A tyrosine on a surface loop stands out at this site on the target, a bacterial protein annotated as Norphogenetic protein. The site also takes in a helix bearing aliphatic side chains, a polar recess and a basic patch. All structures and binding outcomes here are computed predictions, and none has been measured.

Target sequence: MGVMPECYLMNTVIILASGPSLTLADCDTAINSRLPVIAVNSTWEAVPECGYIYAGDYRWWKYNIDKLPEGPERWTCNKLAQEGFGINYHQPQYTGGYNSGLRAIMFAEYMGAKNILILGYDCSVADGLHWHGQHTMTGNPTELLTKIWQSEFLSLSHYLDGKARVFNCSRKTALDCFPIFSFGEALELV

Starting binder, 63 residues: MITHELDEDKDLKVRVETEDFELVFMPESNEIRKYKPVSEKETEEAAIMAAEKFNEMIREIYA

Predicted structure:
């Protein structure tokens, strides 16, 4: 058994968010690929065998931390959550957007990923559902928020040029600043 | 007028308030309360300002 090459350290990472287009079959495919899998927010419920759970909001950690499986690493961009819950923290170099889906891409890049496959990044309010899953209160995200997300992800795409490739493998998505592939196609290219 | 606060769950919120409406921004939600008819352009500009302020404050609060 030889020493693993440096290029095996997080070269390709899969990120699963809770957009309505994410299916359990996608989650199974991600796990069976044996690539690192990051679950954003409550997406871990569909993929508890993931390697990483990522969330930006202190409130999310407060309400969810006692529910989490012990296997996945717990990561955040929120220093107060790190201090309050003893989870891992990294402040991304790109600071132009703070939604958990965007910050999870930055986390994958920080881990050394050159290929980042994202699923469940619907980034729309179709069917009244939030692209990242549950909302806590009365309001749904507005179309205004989706425009902010699209602008922030566009800016992220410019930051990532020459650093990492993002493949948008979401089955339905309003996010068009990253190349769109089926999940199977993207897995063959990386 | 633009202000910021940490709520009791330590989540940062940014508020933009005018005579015509109030917008409260968080990265994965916002709330808009209109006192008068307001164009989508005005609320979009306010949300962009709030998002920019949010990112500025994050560097100071969560660093």
């Amino acid at each position: 058994m030889g020493v693993m090459p440096e290029c095996y350290l997080m070269n390709t990472v899969i990120i699963l968010a809770s957009g309505p287009s994410l299916t359990l079959a996608d989650c199974d495919t991600a796990i069976n690929s044996r690539l690192p899998v990051i679950a954003v927010n409550s997406t871990w419920e569909a993929v508890p065998e993931c390697g990483y759970i990522y969330a930006g909001d202190y409130r999310w950690w407060k309400y969810n931390i006692d529910k989490l499986p012990e296997g996945p690493e717990r990561w955040t961009c929120n220093k107060l959550a790190q201090e309050g819950f003893g989870i891992n923290y990294h402040q991304p170099q790109y600071t132009g957007g703070y939604n958990s889906g965007l910050r999870a891409i930055m986390f994958a890049e920080y881990m050394g990923a050159k290929n980042i496959l994202i699923l469940g990044y619907d980034c729309s309010v179709a069917d009244g559902l939030h692209w990242h899953g549950q909302h806590t209160m009365t309001g749904n995200p507005t179309e205004l928020l989706t425009k902010i997300w699209q602008s922030e992800f566009l800016s992220l795409s410019h930051y990532l040029d020459g650093k990492a490739r993002v493949f948008n493998c979401s089955r339905k998505t309003a996010l068009d600043c990253f190349p769109i592939f089926s999940f199977g196609e993207a897995l063959e290219l990386v | 007028m633009i202000t910021h606060e940490l709520d009791e769950d330590k989540d940062l919120k940014v508020r933009v308030e005018t005579e015509d409406f109030e917008l409260v921004f968080m990265p994965e939600s916002n709330e808009i309360r209109k006192y008068k008819p307001v164009s989508e352009k005005e609320t979009e500009e306010a949300a962009i300002m709030a998002a920019e302020k949010f990112n500025e404050m994050i560097r100071e609060i969560y660093a």

That tyrosine is the target's Tyr98, against which the starting binder sets Pro27, Phe54, Ile58 and Tyr62. Binder Phe25 and Ala47 face the target helix carrying Leu144 and Ile148. Binder Glu28 hydrogen-bonds to target Asn41 and Ser100, while binder Asp9 pairs with target Arg59 and Lys62. Each trial changes the working design, the best binder so far, and is compared with it.

In trial 1, putting leucine in place of Thr43 should make binding tighter. Both side chains, on the binder's helix, only graze target Leu144, so the direct contacts explain little. Leucine's greater preference for helices may help, and binder Ile48 now meets target Ile148. The change is carried forward.

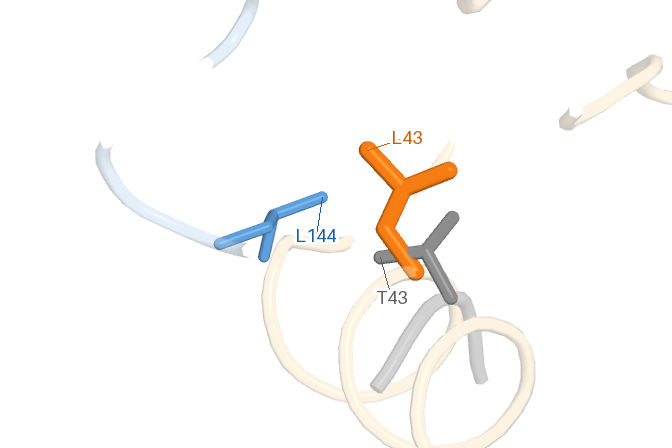
Leucine (orange) in place of Thr43 (gray), with target Leu144 (blue). Only one of the repeated predictions is pictured each time, with dashes for its possible hydrogen bonds; only those that persist from model to model count as bonds in the text.

In trial 2, with isoleucine in place of Ala51, predicted affinity falls below that of the working design. This helix alanine skims target Ile148 and Glu152, whereas isoleucine rests firmly against Ile148. However, binder Ile48 loses that same partner, and binder Pro27 and Glu28 part from target Asn99 and Asn41, respectively. The branched side chain may shift how the binder sits. Ala51 stays.

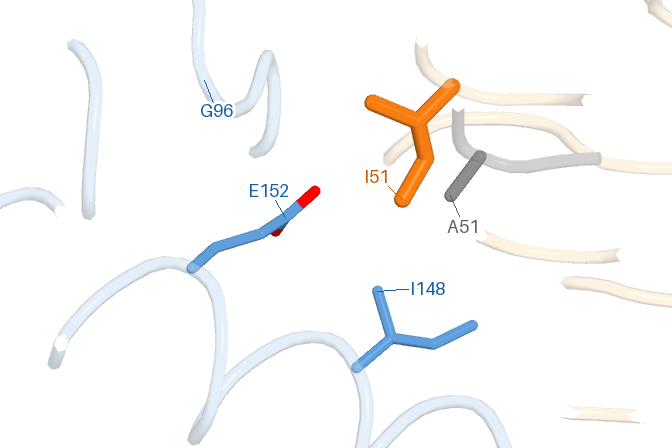
Isoleucine in place of Ala51, with target Gly96, Ile148 and Glu152.

Trial 3 gives the binder tyrosine in place of Phe25 and methionine in place of Asn30. What follows is a large predicted gain in binding. Both are strand positions. Tyr25 keeps the old ring's contact with target Ile148 and adds Leu145. Where asparagine met only target Pro141, Met30 also reaches Leu144 and Leu145. Fuller burial of this hydrophobic surface probably accounts for the gain, though the credit cannot be divided. Both changes are kept.

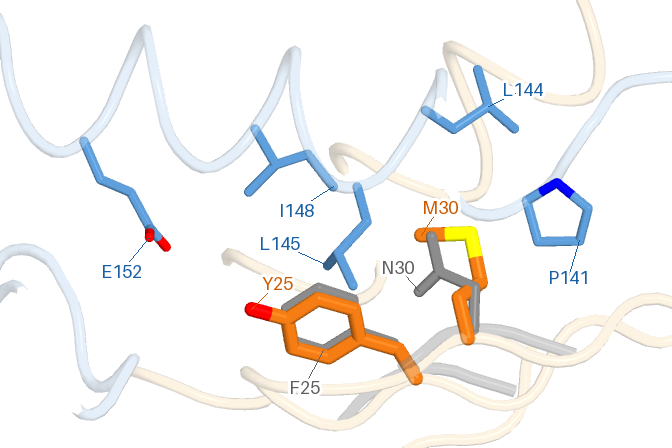
Tyrosine in place of Phe25 and methionine in place of Asn30, with target Pro141, Leu144, Leu145 and Ile148.

In trial 4, introducing glutamine in place of Asp11 leaves predicted affinity about the same. The strand aspartate hydrogen-bonds to the backbone of target Tyr58 and Arg59 but lies near the target's negatively charged Asp57. Glutamine only brushes this region. Relief from repulsion may offset the lost bonds, and Asp11 remains.

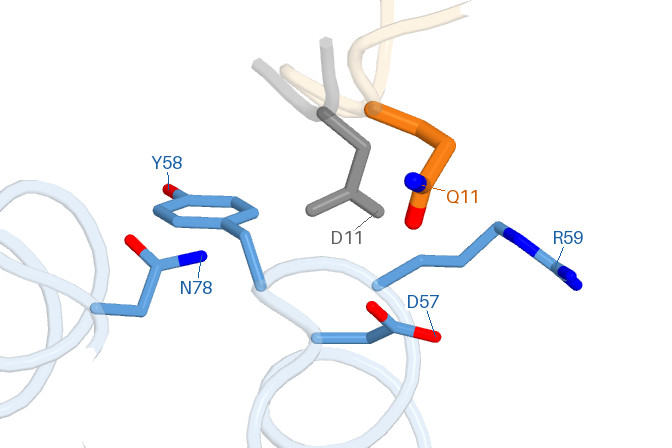
Glutamine in place of Asp11, with target Asp57, Tyr58 and Arg59.

In trial 5, putting phenylalanine in place of Glu28 and leucine in place of Lys34 should make binding far weaker. At loop position 28, the ring still touches target Asn99 but cannot reproduce glutamate's hydrogen bonds to the side chain and backbone of Ser100. At strand position 34, leucine exchanges hydrogen bonds to target Thr138 for nonpolar contact with Trp131 and Met137. Leaving polar groups without partners is a plausible cost, but neither change is isolated. Both are dropped.

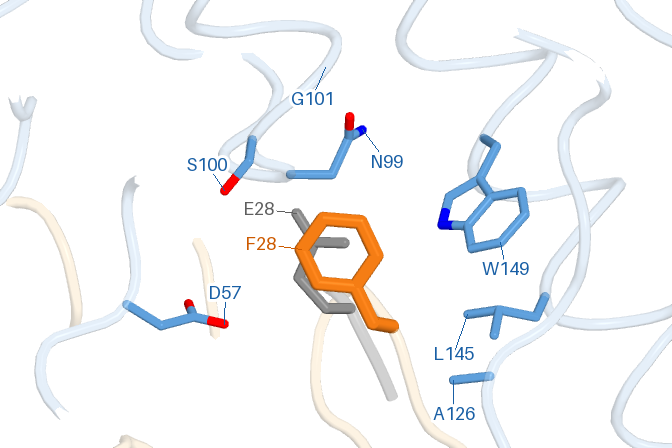
Phenylalanine in place of Glu28, with target Asp57, Asn99, Ser100 and Trp149.

In trial 6, with aspartate in place of Glu28, predicted affinity stays near that of the working design. The shorter acid lies against target Ser100 and Trp131 instead of Asn99, and comes close to Asp57. It preserves the hydrogen bonds to Ser100, which suggests that these matter more than side-chain length. Glu28 is retained.

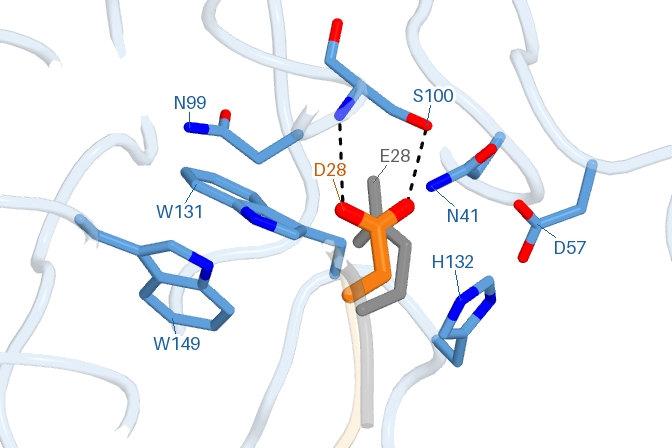
Aspartate in place of Glu28, with target Asp57, Asn99, Ser100 and Trp131.

Trial 7 gives the binder arginine in place of Lys34. No net effect on binding is predicted. Lysine hydrogen-bonds to target Thr138, while arginine finds no lasting partner on the target. Those bonds therefore seem dispensable, which points toward position 28 as the source of the loss in trial 5, without proving it. Lys34 stays.

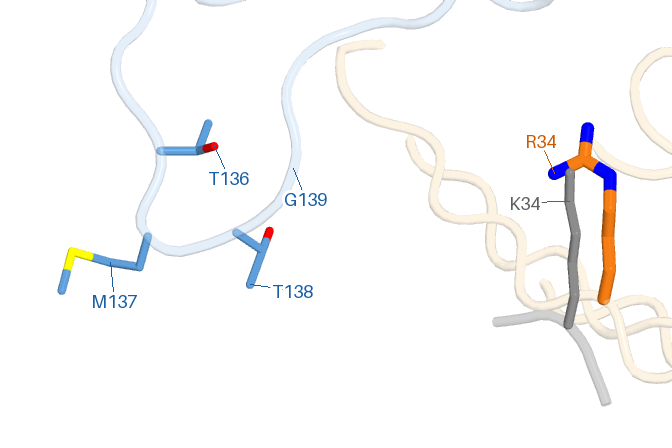
Arginine in place of Lys34, with target Met137, Thr138 and Gly139.

In trial 8, introducing alanine in place of Ile58 increases predicted affinity. Either residue at this helix position touches target Tyr98. With alanine, hydrogen bonds return between binder Asn55 and the backbone of target Gly96, and between binder Glu28 and target Asn41, although binder Asp7 loses a salt bridge to target Arg59. The smaller side chain may let the helix settle more comfortably over the ring. Ala58 joins the working design.

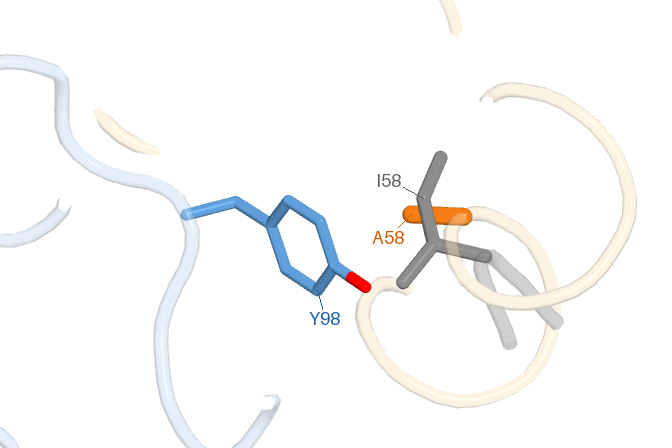
Alanine in place of Ile58, with target Tyr98.

In trial 9, putting tyrosine in place of Met30 should make binding far weaker. Tyrosine covers target Pro141, Leu144 and Leu145 as methionine does, and even adds a hydrogen bond to the Pro141 backbone, so its own contacts do not explain the drop. Elsewhere, binder Tyr25 leaves target Leu145 and binder Leu6 leaves target Leu80. A rigid ring may displace neighbours that flexible methionine accommodates. Met30 is kept.

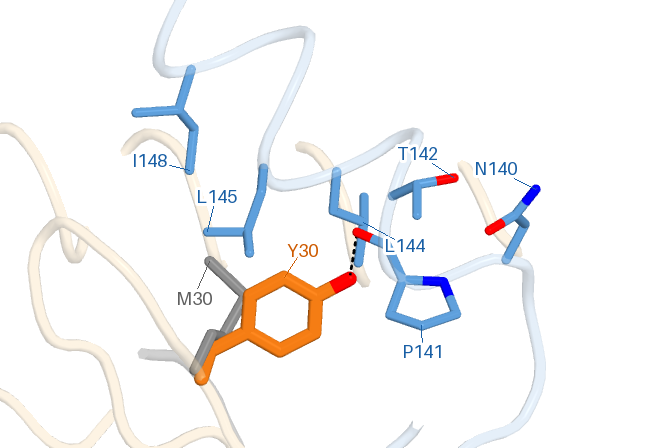
Tyrosine in place of Met30, with target Pro141, Leu144 and Leu145.

In trial 10, with tyrosine in place of Leu43 and valine in place of Tyr62, predicted affinity is diminished. Tyr43 makes fuller contact with target Leu144 than leucine does. At the end of the binder's helix, Val62 keeps the contact with target Asn78 and the backbone bond to Lys79, but loses Tyr98 and the hydrogen bond to Tyr89. Uncovering target Tyr98 could be the cost, although either change may be responsible. Neither goes forward.

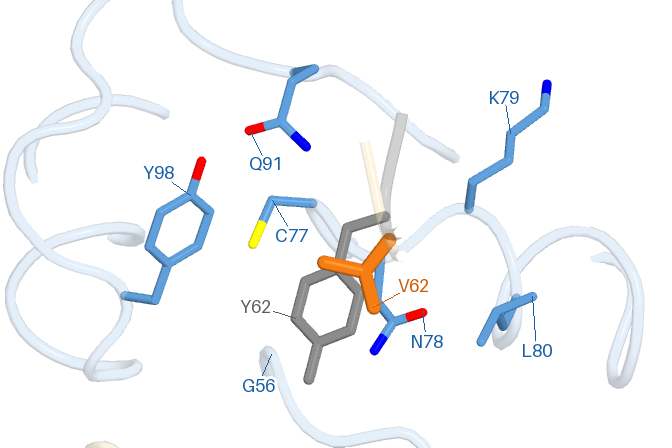
Valine in place of Tyr62, with target Asn78, Lys79 and Tyr98.

Trial 11 again gives the binder isoleucine in place of Ala51, now in the updated working design. Weaker binding is predicted to follow. Isoleucine once more turns a glancing contact with target Ile148 into a firm one, but binder Tyr25 and Met30 both lose target Leu145. The same result in two backgrounds suggests little spare room here, and alanine remains.

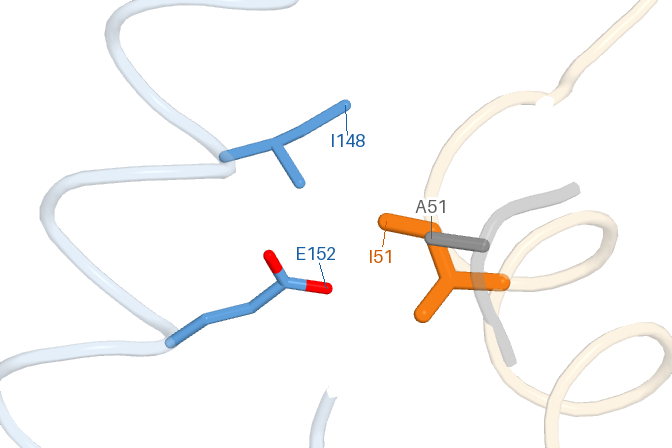
Isoleucine in place of Ala51, with target Ile148 and Glu152.

In trial 12, introducing isoleucine in place of Ala47 decreases predicted affinity. One helical turn from position 51, alanine touches target Ile148, and isoleucine extends to Leu144 as well. Meanwhile binder Met30 loses target Leu144, and binder Tyr25 loses target Leu145. Added bulk on the helix appears to compete with the strands for the same surface. Ala47 stays.

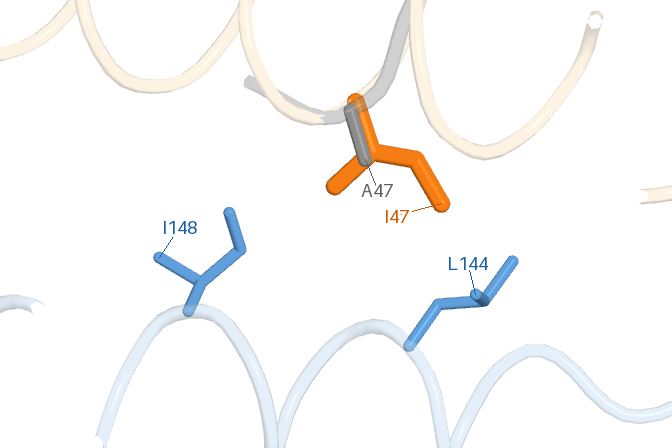
Isoleucine in place of Ala47, with target Leu144 and Ile148.

In trial 13, putting serine in place of Ala63 should make little difference to binding. At the binder's C-terminus, either residue only skirts target Lys79, Tyr89 and Gln91, so the hydroxyl seems to have little to do. The backbone of binder Tyr62 gains a hydrogen bond to target Gln91 without evident benefit. The change is not kept.

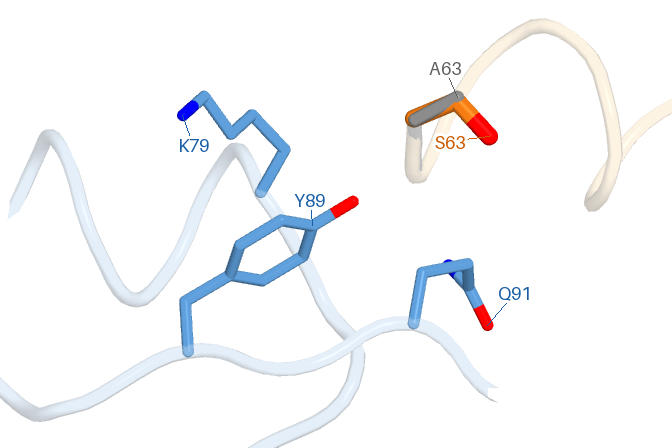
Serine in place of Ala63, with target Lys79, Tyr89 and Gln91.

In trial 14, with phenylalanine in place of Asn55 and lysine in place of the binder's Arg59, predicted affinity falls far below that of the working design. From the helix, Phe55 spreads over target Thr95, Gly96 and Tyr98 but gives up asparagine's hydrogen bond to the Gly96 backbone. Lys59 loses arginine's bonds to the side chain and backbone of target Thr95 and scarcely reaches Tyr98. This target loop probably needs polar partners, though the two changes cannot be separated. Both are discarded.

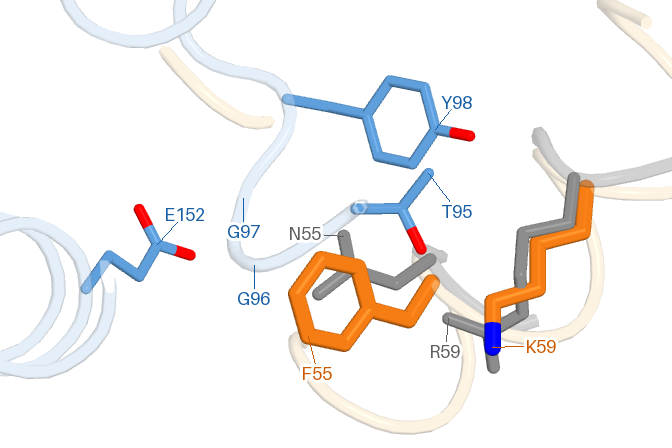
Phenylalanine in place of Asn55 and lysine in place of Arg59, with target Thr95, Gly96 and Tyr98.

Trial 15 gives the binder lysine in place of Asn55. The predicted result is essentially unchanged binding. Like asparagine, lysine hydrogen-bonds to the backbone of target Gly96 and lies along Tyr98. Its added salt bridge to target Glu152 brings no clear gain, perhaps because removing water from the charges offsets their attraction. This fits a position that accepts different hydrogen-bond donors. Asn55 remains.

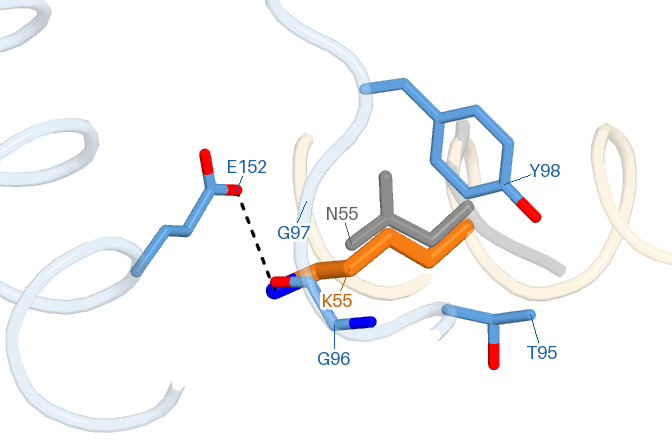
Lysine in place of Asn55, with target Gly96, Tyr98 and Glu152.

The best design overall is the one from trial 8, with tyrosine in place of Phe25, methionine in place of Asn30, leucine in place of Thr43 and alanine in place of Ile58. It is predicted to bind far better than the start, and its interface is modelled with confidence.

Final binder: MITHELDEDKDLKVRVETEDFELVYMPESMEIRKYKPVSEKELEEAAIMAAEKFNEMAREIYA

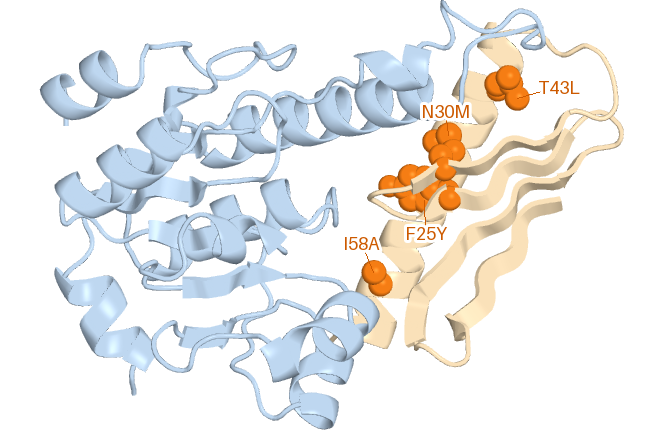
The whole final complex, with the target pale blue, the binder pale orange and the side chains that differ from the start as orange spheres.

The predictions favor a binder that covers the target's hydrophobic Pro141, Leu144 and Leu145 from its strands, pairing tyrosine at position 25 with flexible methionine at 30. On the binder's helix they prefer leucine to threonine at 43, and alanine to isoleucine at 47 and 51, opposite target Ile148, and at 58, opposite target Tyr98. Binder Pro27, Phe54 and Tyr62 complete the cover around that ring.

At the polar parts of the site, the favored designs carry an acid at binder position 28 for target Ser100, a hydrogen-bond donor at 55 for the backbone of target Gly96, and arginine at 59 for target Thr95, though that arginine is never varied alone. Binder positions 11, 34 and 63 tolerate the polar replacements tried. The predictions argue against tyrosine at 30, branched bulk at 47, 51 or 58, and, on the evidence of paired changes, trading the hydrogen bonds at 28 or 55 for a nonpolar ring.